Antibody Fv edits against a DUF424 domain-containing protein

The Fv covered a surface of β-strands and short helical segments on its target, a DUF424 domain-containing protein from Nitrososphaerota. That surface mixed hydrophobic side chains with charged residues and exposed backbone. All structures and binding outcomes described here came from a prediction model, not from measurement.

Target sequence: MSYWMKMHRSLTGEVVVAVCDSELLGLRLRVRDGYEVSVSPDFYMGRVVDWEGVKRAMEGATIINLLGNDVVSRAISEGLVCESACIEVGGIKHVQLFR

Starting Fv: VH: EVQLVESGGGLVQPGGSLRLSCAASGFIFSIFAMHWVRQAPGKGLEWVAYIQVQEGKTDYADSVKGRFTISADTSKNTAYLQMNSLRAEDTAVYYCSRSLGPIPLLNELDYWGQGTLVTVSS VL: DIQMTQSPSSLSASVGDRVTITCRASQAIGNYLAWYQQKPGKAPKLLIYAASNLQSGVPSRFSGSGSGTDFTLTISSLQPEDFATYYCQSALGYVTFGQGTKVEIK

In silico complex, binder last:
Amino acid sequence: MSYWMKMHRSLTGEVVVAVCDSELLGLRLRVRDGYEVSVSPDFYMGRVVDWEGVKRAMEGATIINLLGNDVVSRAISEGLVCESACIEVGGIKHVQLFR
Amino acid sequence: EVQLVESGGGLVQPGGSLRLSCAASGFIFSIFAMHWVRQAPGKGLEWVAYIQVQEGKTDYADSVKGRFTISADTSKNTAYLQMNSLRAEDTAVYYCSRSLGPIPLLNELDYWGQGTLVTVSS
Amino acid sequence: DIQMTQSPSSLSASVGDRVTITCRASQAIGNYLAWYQQKPGKAPKLLIYAASNLQSGVPSRFSGSGSGTDFTLTISSLQPEDFATYYCQSALGYVTFGQGTKVEIK
């Protein structure tokens, strides 16, 4: 499985790791009546990585943003994310963690 | 370190205008949403508005729609709240805060500024 | 439109007490719930996100639980520095705060 991942690094050491399942990029997800969000390339489209690449990036992150049933389920199964911290965005699993 | 510093508060007469600024540093401004949250003296927190910095998407509390405009200038890492047609009930400390955007819809406000006081009275 | 109702509006407790504050959403919000602590003269501080996750640096005596419409903040052993007002917040798309719960130390 492959993922889009973008690392957003500040000069002061904040690192936001944004990862989505590769098929989600550019889609619009319906959250509720009258409200949709875009899976923004500006936020998620850095490079294509495998799961090991995602894990390495998460180790250095100050904020982690995962969007996708595959990437979120993989993170849960490896104990990196609690299922209770996960939400759904238009039927797609999503989690955000602050370190 | 992440810092948010509000400015532009002061005393203004009813019907007047003010522009608040929120200077951001220590993070990549463009990937966050910026929020204004106000607190009237002795009262609770009231969300006012947000802007998704990169996309420019905005929304407002009903109590301020049509009177307040939120904006952001990425070249200055600064968010603004233009407040027009001010009323006595707008008197509050105004805080800026951030949430990670442009997705998700988890609007957890992890850092807050110190606040700036706006007083609307004759 | 989501309304958030906290109870109680205020409480007094002794150091060492277990304190429970509740928050009810007017419609289901999943686990999109945050808790904030605000001390007098200071900005609010994020304590708990996604209903139950402690923000970094928050003491383990704080815990959150609940999902859907009913949520609880618990302080297992109240300390003098926990004198503050606590707010719940719906984080689901729109930001809505509860009215606050003032915790006073006897």

Binder residues are marked VH or VL, and unmarked residues belong to the target. Numbering is sequential along each chain and follows no antibody scheme. At the start, CDR-H1 lay along His8 to Ser10, CDR-H3 reached across Val16, Phe43 and Val37, and VL met the stretch from Ser84 to Glu88 and the C-terminus. Each mutant was built on and compared with the best design so far, called the incumbent.

Mutant 1. VL Asn53→Ile replaced a CDR-L2 residue that only grazed Ala85. The edit was predicted to boost binding and was carried forward. Isoleucine settled against Ala85, probably because a hydrocarbon side chain suits a methyl group better than a polar amide does.

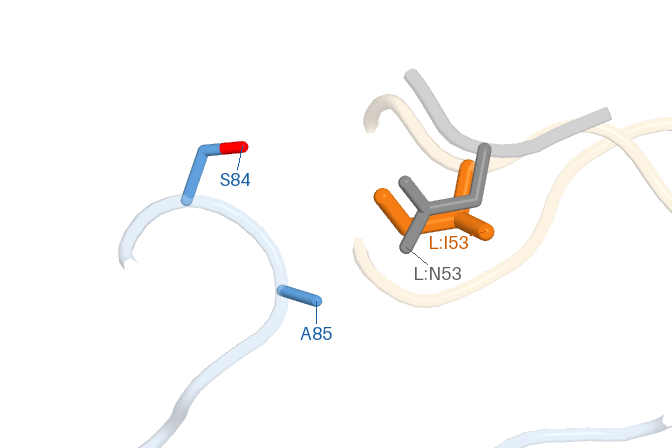
VL Asn53→Ile beside Ser84 and Ala85, with the old side chain gray, the new one orange and target residues blue. In every panel, a dashed line is a polar contact in that particular model; the text goes by what most predictions agree on, which may be fewer bonds.

Mutant 2. VL Tyr32→Phe removed the hydroxyl from a CDR-L1 residue that lay against Ile87 and hydrogen-bonded to the Glu88 backbone. This was predicted to diminish binding, and the incumbent stayed. The ring still met Ile87, but the hydrogen bond was gone, which suggests that the hydroxyl contributed something packing alone could not.

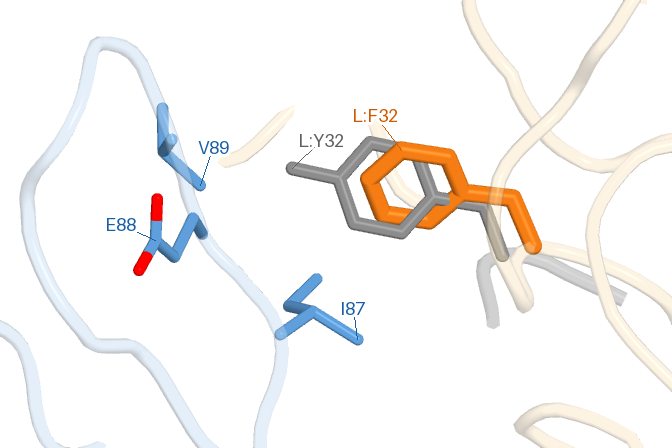
VL Tyr32→Phe with Ile87, Glu88 and Val89.

Mutant 3. VH Ile31→Asn altered a CDR-H1 side chain nestled among His8, Val16 and Phe43. It was predicted to diminish binding sharply and was dropped. The mutant could not be placed reliably on the target, so its contacts were unknown. A polar amide was plausibly a poor substitute in this largely hydrophobic spot.

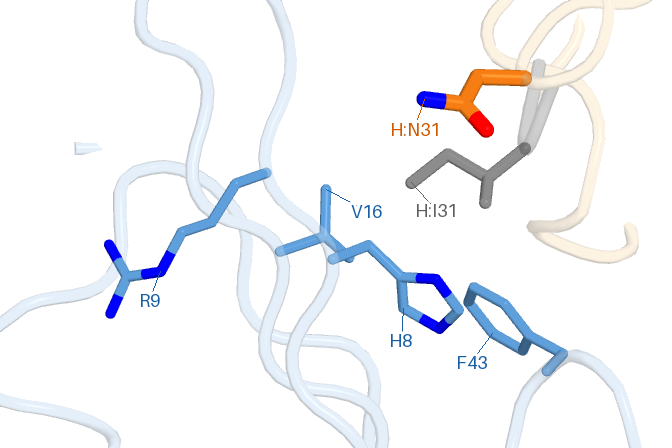
VH Ile31→Asn with His8, Arg9, Val16 and Phe43.

Mutant 4. VH Leu100→Ile changed a CDR-H3 residue in contact with Val16, Phe43, Ile63 and Gln96. The swap was predicted to diminish binding and was not kept. Isoleucine made only a glancing contact with Gln96. The two side chains are isomers, so shape was the likely cause: isoleucine branches closer to the backbone and apparently could not fill the same space.

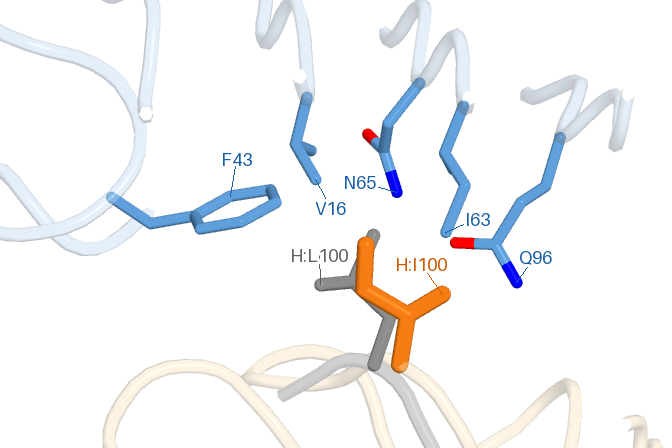
VH Leu100→Ile amid Val16, Phe43, Ile63, Asn65 and Gln96.

Mutant 5. VH Ile28→Val shortened a CDR-H1 side chain resting on His8, Arg9 and Ser10. Predicted to boost binding, this mutant became the incumbent. Valine touched the same residues, while VH Ile103 lost contact with Val37 and VH Leu106 with His94. The smaller side chain may have sat more easily on the strand, but the contacts did not explain the gain.

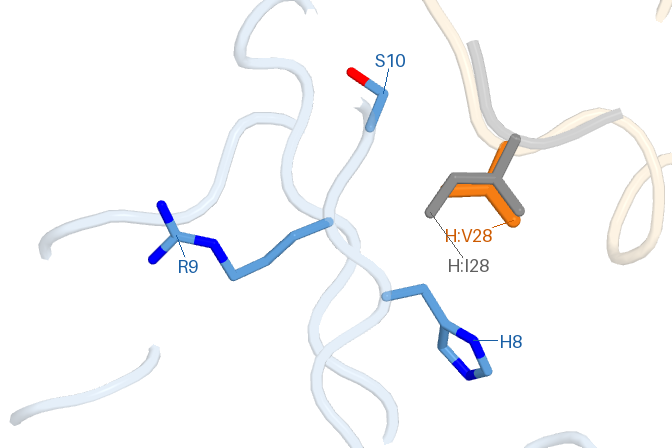
VH Ile28→Val along His8, Arg9 and Ser10.

Mutant 6. VH Phe32→Tyr added a hydroxyl to a CDR-H1 ring that leaned on Ile63. The edit was predicted to diminish binding greatly, leaving the incumbent in place. Tyrosine lay against Glu14 instead and hydrogen-bonded to it. The salt bridge from VH Arg98 to Glu14 disappeared, and VH Leu100 left Val16 and Phe43. New contacts from VH Val28 to Glu14 and VH Gln54 to Asp42 apparently did not make up for those losses.

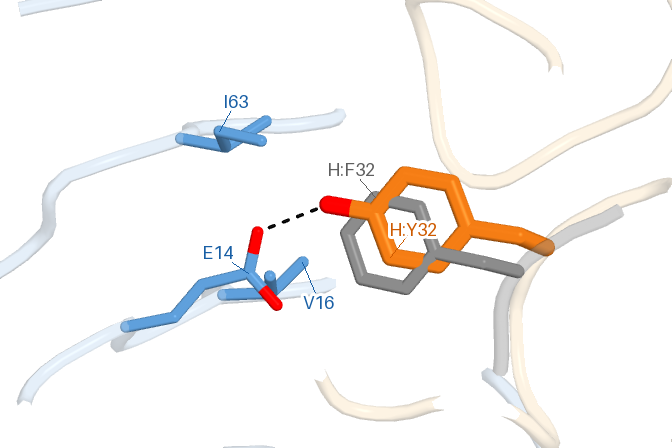
VH Phe32→Tyr with Glu14, Val16 and Ile63.

Mutant 7. VH Leu100→Pro replaced the leucine that now touched Val16, Phe43 and Gln96. It was predicted to diminish binding and was set aside. Proline met Gln96 and Phe98 but, like isoleucine, missed Val16 and Phe43. Although VH Phe32 picked up Val16, both substitutions pointed to a need for leucine's reach.

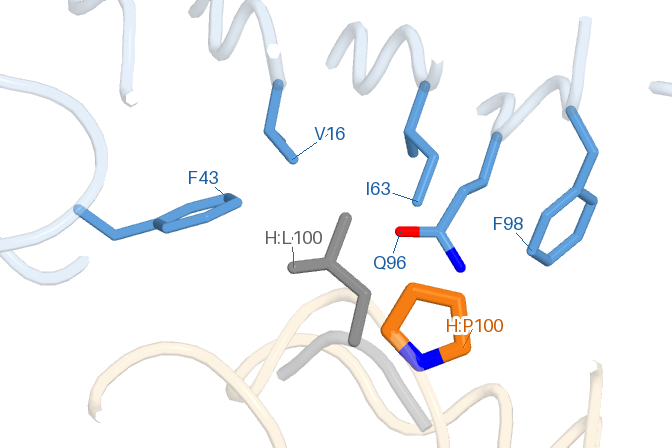
VH Leu100→Pro with Val16, Phe43, Ile63, Gln96 and Phe98.

Mutant 8. VH Leu105→Arg/VL Ala50→Phe combined edits in CDR-H3 and CDR-L2. The leucine had contacted Val37, Val89 and His94, and the alanine had brushed Ser84 and Ala85. Together they were predicted to diminish binding severely, and neither was kept. Arginine hydrogen-bonded to the Ala85 backbone and phenylalanine met Ile87, while VL Asn31 lost its bond to the Cys86 backbone and VL Tyr49 left Leu97. A charge in place of hydrophobic packing or added bulk could have been responsible, and the edits were not tested separately.

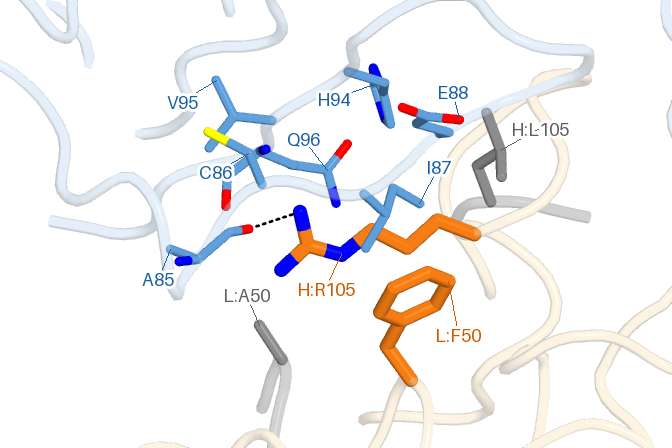
VH Leu105→Arg/VL Ala50→Phe with Ala85 to Glu88 and His94 to Gln96.

Mutant 9. VH Leu106→Tyr enlarged a CDR-H3 residue that only skimmed His94 and Gln96. The mutant was predicted to diminish binding substantially and was discarded. Tyrosine pressed against Ile87, His94 and Gln96 and hydrogen-bonded to His94. Elsewhere, however, the VH Gly26 backbone lost its bond to Thr12, the VH Arg98 salt bridge broke, and VH Leu100 exchanged Val16 for Phe98. The larger ring seemed to gain its local fit at the expense of the rest of the interface.

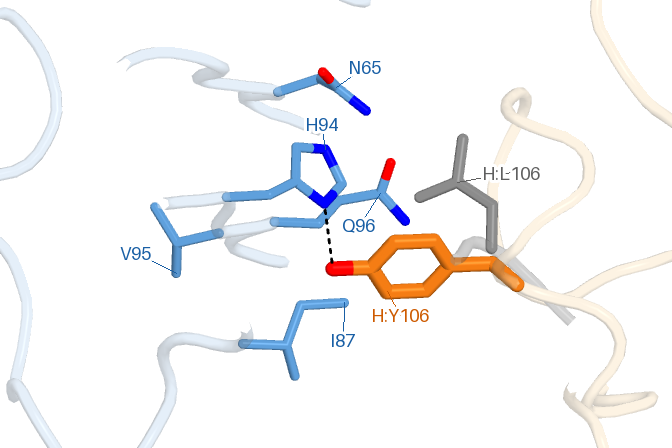
VH Leu106→Tyr with Asn65, Ile87, His94, Val95 and Gln96.

Mutant 10. VH Leu105→Pro again changed the leucine lying on Val37, Val89 and His94. This was predicted to leave binding about the same, so the incumbent stood. Proline contacted Val31, Tyr35 and Val37, while neighbouring VH Pro104 lost Val37. One set of nonpolar contacts probably stood in for another.

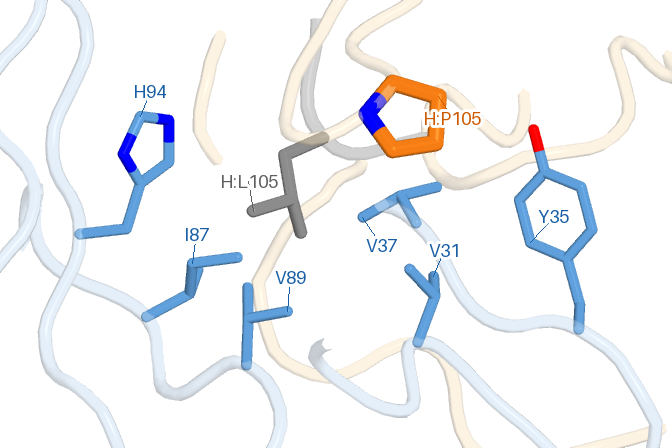
VH Leu105→Pro with Val31, Tyr35, Val37, Ile87, Val89 and His94.

Mutant 11. VL Gly30→Asp/VL Asn31→Lys altered adjacent CDR-L1 positions. The glycine had no lasting target contact, and the asparagine hydrogen-bonded to the backbone of Ser84 and Cys86. The pair was predicted to boost binding, and both edits were carried forward. Aspartate bonded to the Glu88 backbone, while lysine kept the asparagine's partners and also lay against Ile87. VL Gln27 gained a hydrogen bond to Arg32, and VH Ile103 and VH Leu106 regained Val37 and His94. Fuller pairing with exposed backbone probably helped, though neither edit could be credited alone.

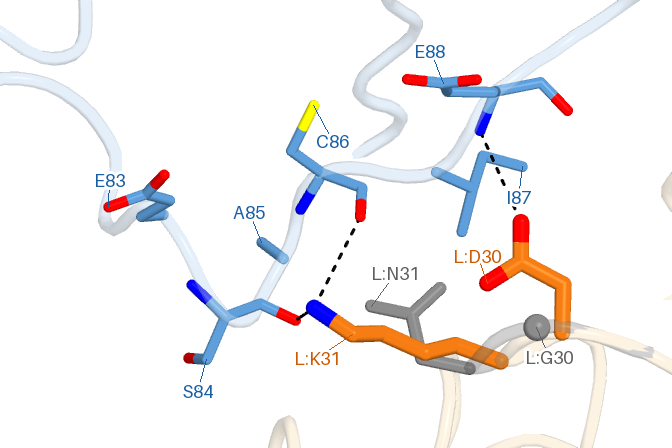
VL Gly30→Asp/VL Asn31→Lys along Glu83 to Glu88.

Mutant 12. VH Phe27→Tyr modified a CDR-H1 ring in marginal contact with Ser10 and Glu14. It was predicted to diminish binding steeply and was not adopted. Tyrosine remained at the fringe of Ser10, Thr12 and Glu14, yet the Fv shifted and VH Leu100 moved from Val16, Phe43 and Gln96 to Phe98. The phenylalanine may have helped shape its loop, since its direct contacts did not account for so large an effect.

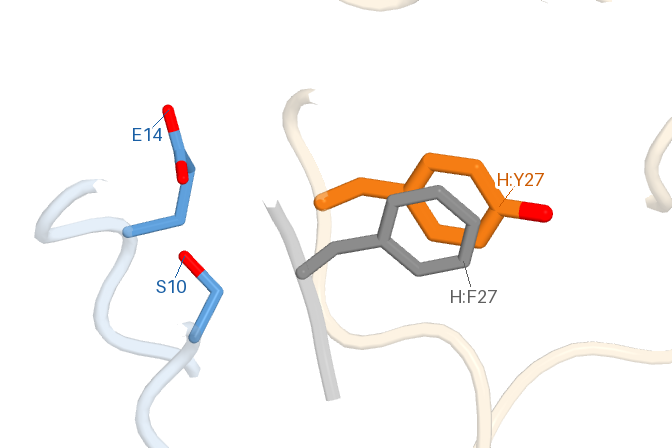
VH Phe27→Tyr near Ser10 and Glu14.

Mutant 13. VH Phe32→Tyr was tried on the newer incumbent, where the ring still rested on Ile63. The edit was predicted to diminish binding greatly here too, and was dropped. Tyrosine again turned to Glu14, and VH Leu100 lost Val16, Phe43 and Gln96. The same pattern in two backgrounds suggested that engaging Glu14 from this position unseated the hydrophobic contacts nearby.

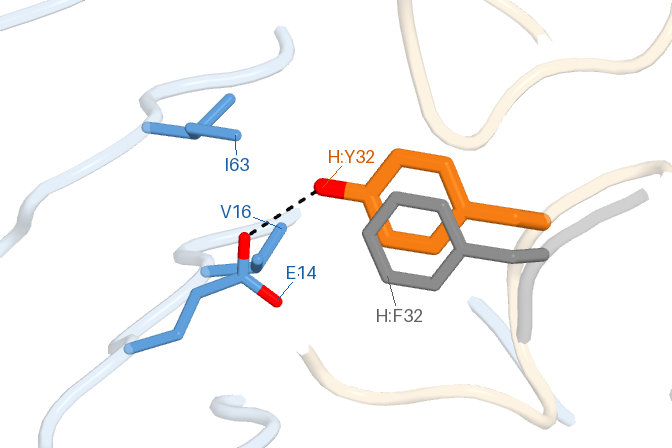
VH Phe32→Tyr shown with Glu14, Val16 and Ile63.

Mutant 14. VH Phe32→Leu put a smaller aliphatic side chain in place of the ring on Ile63. The incumbent remained, as this was predicted to diminish binding. Leucine found no stable partner on the target, and the contacts of VH Leu106 with His94 and VL Gln27 with Arg32 lapsed. Hydrophobicity alone seemed insufficient without the ring's size and shape.

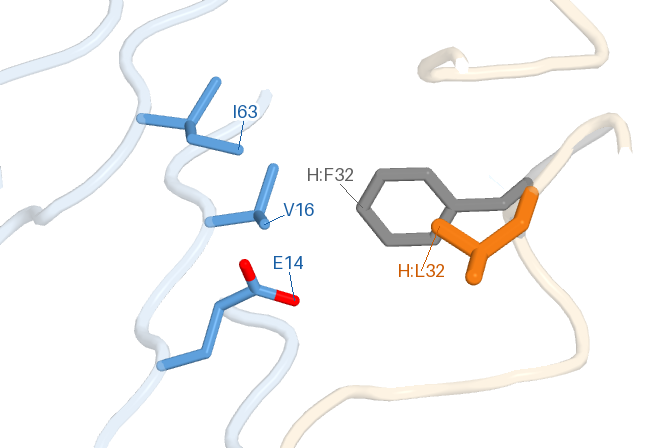
VH Phe32→Leu with Glu14, Val16 and Ile63.

Mutant 15. VH Arg98→Ile removed the charge at the base of CDR-H3 that formed the salt bridge with Glu14. It was predicted to diminish binding heavily and was rejected. Isoleucine made no sustained contact, and the Fv moved. VH Gly26 lost Thr12, VH Leu100 left Val16 and Phe43, and VH Glu55 came close to the similarly charged Asp42. The salt bridge had probably helped hold VH in register.

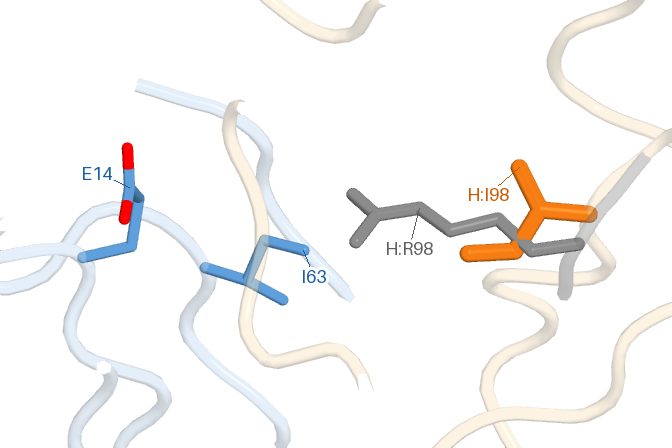
VH Arg98→Ile with Glu14 and Ile63.

Mutant 16. VH Val28→Ile restored the starting residue where valine lay on His8, Arg9 and Ser10. The reversal was predicted to diminish binding, so valine stayed. Isoleucine touched the same residues. The result agreed with mutant 5, and again the contacts gave no explanation.

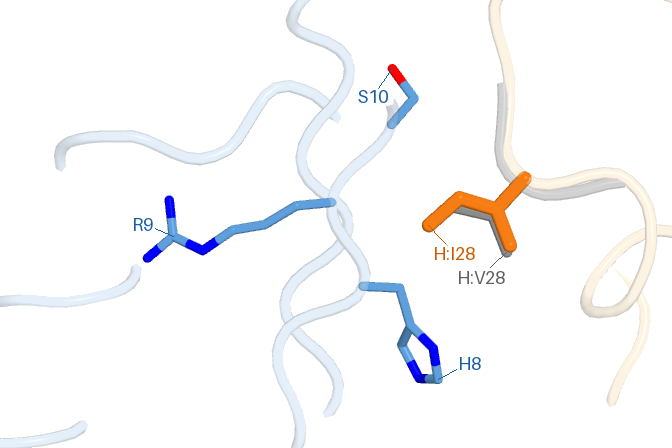
VH Val28→Ile along His8, Arg9 and Ser10.

Mutant 17. VH Phe27→Arg/VL Ile53→Ser replaced the ring at the edge of Ser10 and Glu14 and the isoleucine against Ala85. This combination was predicted to diminish binding sharply and was not retained. Arginine only brushed Ser10, Thr12 and Glu14, forming no salt bridge, and serine scarcely reached Ala85. VL Gln55 gained Phe98 and VL Ser56 gained Arg99. Mutants 1 and 12 suggested that either edit could have hurt, but their shares were unresolved.

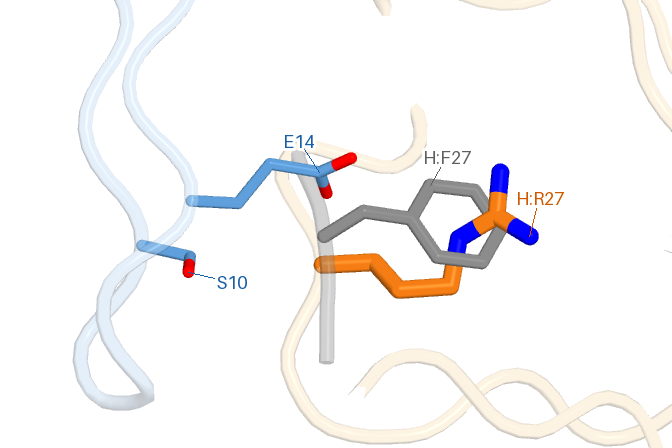
The VH Phe27→Arg edit with Ser10 and Glu14.

Mutant 18. VH Phe32→Arg introduced a positive charge where the ring had met Ile63. It was predicted to diminish binding and did not displace the incumbent. The new arginine formed a salt bridge with Glu14, but VH Arg98 lost its own, the Fv shifted, and VH Leu100 left Val16 and Phe43. The two arginines apparently competed for one partner, and like tyrosine and leucine, the replacement gave up Ile63.

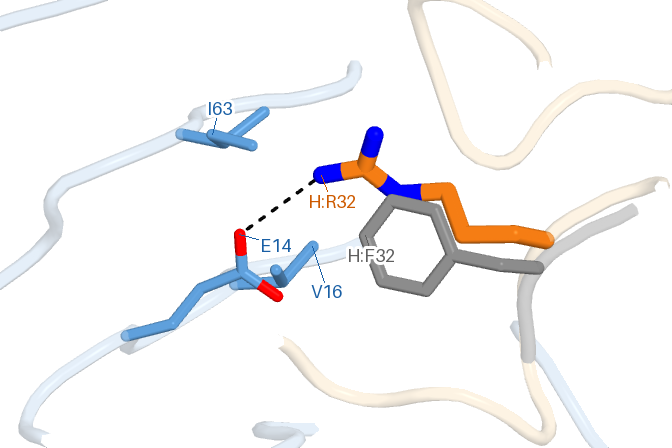
VH Phe32→Arg with Glu14, Val16 and Ile63.

The best design overall was mutant 11, carrying VH Ile28→Val and VL Gly30→Asp/VL Asn31→Lys/VL Asn53→Ile. Together these edits were predicted to boost binding greatly over the start, and the interface was modelled with confidence.

Final Fv: VH: EVQLVESGGGLVQPGGSLRLSCAASGFVFSIFAMHWVRQAPGKGLEWVAYIQVQEGKTDYADSVKGRFTISADTSKNTAYLQMNSLRAEDTAVYYCSRSLGPIPLLNELDYWGQGTLVTVSS VL: DIQMTQSPSSLSASVGDRVTITCRASQAIDKYLAWYQQKPGKAPKLLIYAASILQSGVPSRFSGSGSGTDFTLTISSLQPEDFATYYCQSALGYVTFGQGTKVEIK

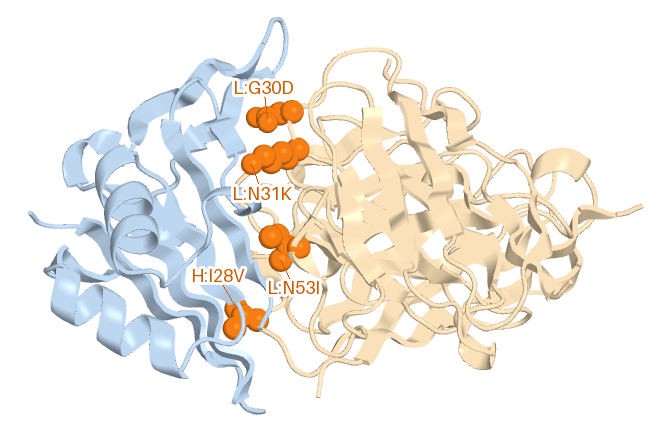
The whole final complex, with the target pale blue, the binder pale orange and side chains that differ from the start as orange spheres.

On the VH side, the predictions favored closely fitted hydrophobic residues: VH Ile31 and VH Leu100 on Val16 and Phe43, VH Phe32 on Ile63, and the compact VH Val28 on His8 to Ser10. They also favored a positive charge at VH Arg98 facing Glu14, and retaining VH Phe27 despite its slight contact. Either leucine or proline served at VH position 105, near Val37.

On the VL side, the predictions favored hydrogen bonds to the backbone of Ser84, Cys86 and Glu88, supplied by VL Tyr32 and the VL Asp30 and VL Lys31 pair, along with hydrophobic VL Ile53 against Ala85. VL Tyr49, VH Glu108 and VH Asp110 contacted Phe98 but were never varied.

The predictions disfavored a polar residue at VH position 31, a rival partner for Glu14 at VH position 32, and a bulky tyrosine at VH position 106. New hydrogen bonds or salt bridges did not improve predicted binding in any mutant where VH Leu100 lost its place on Val16.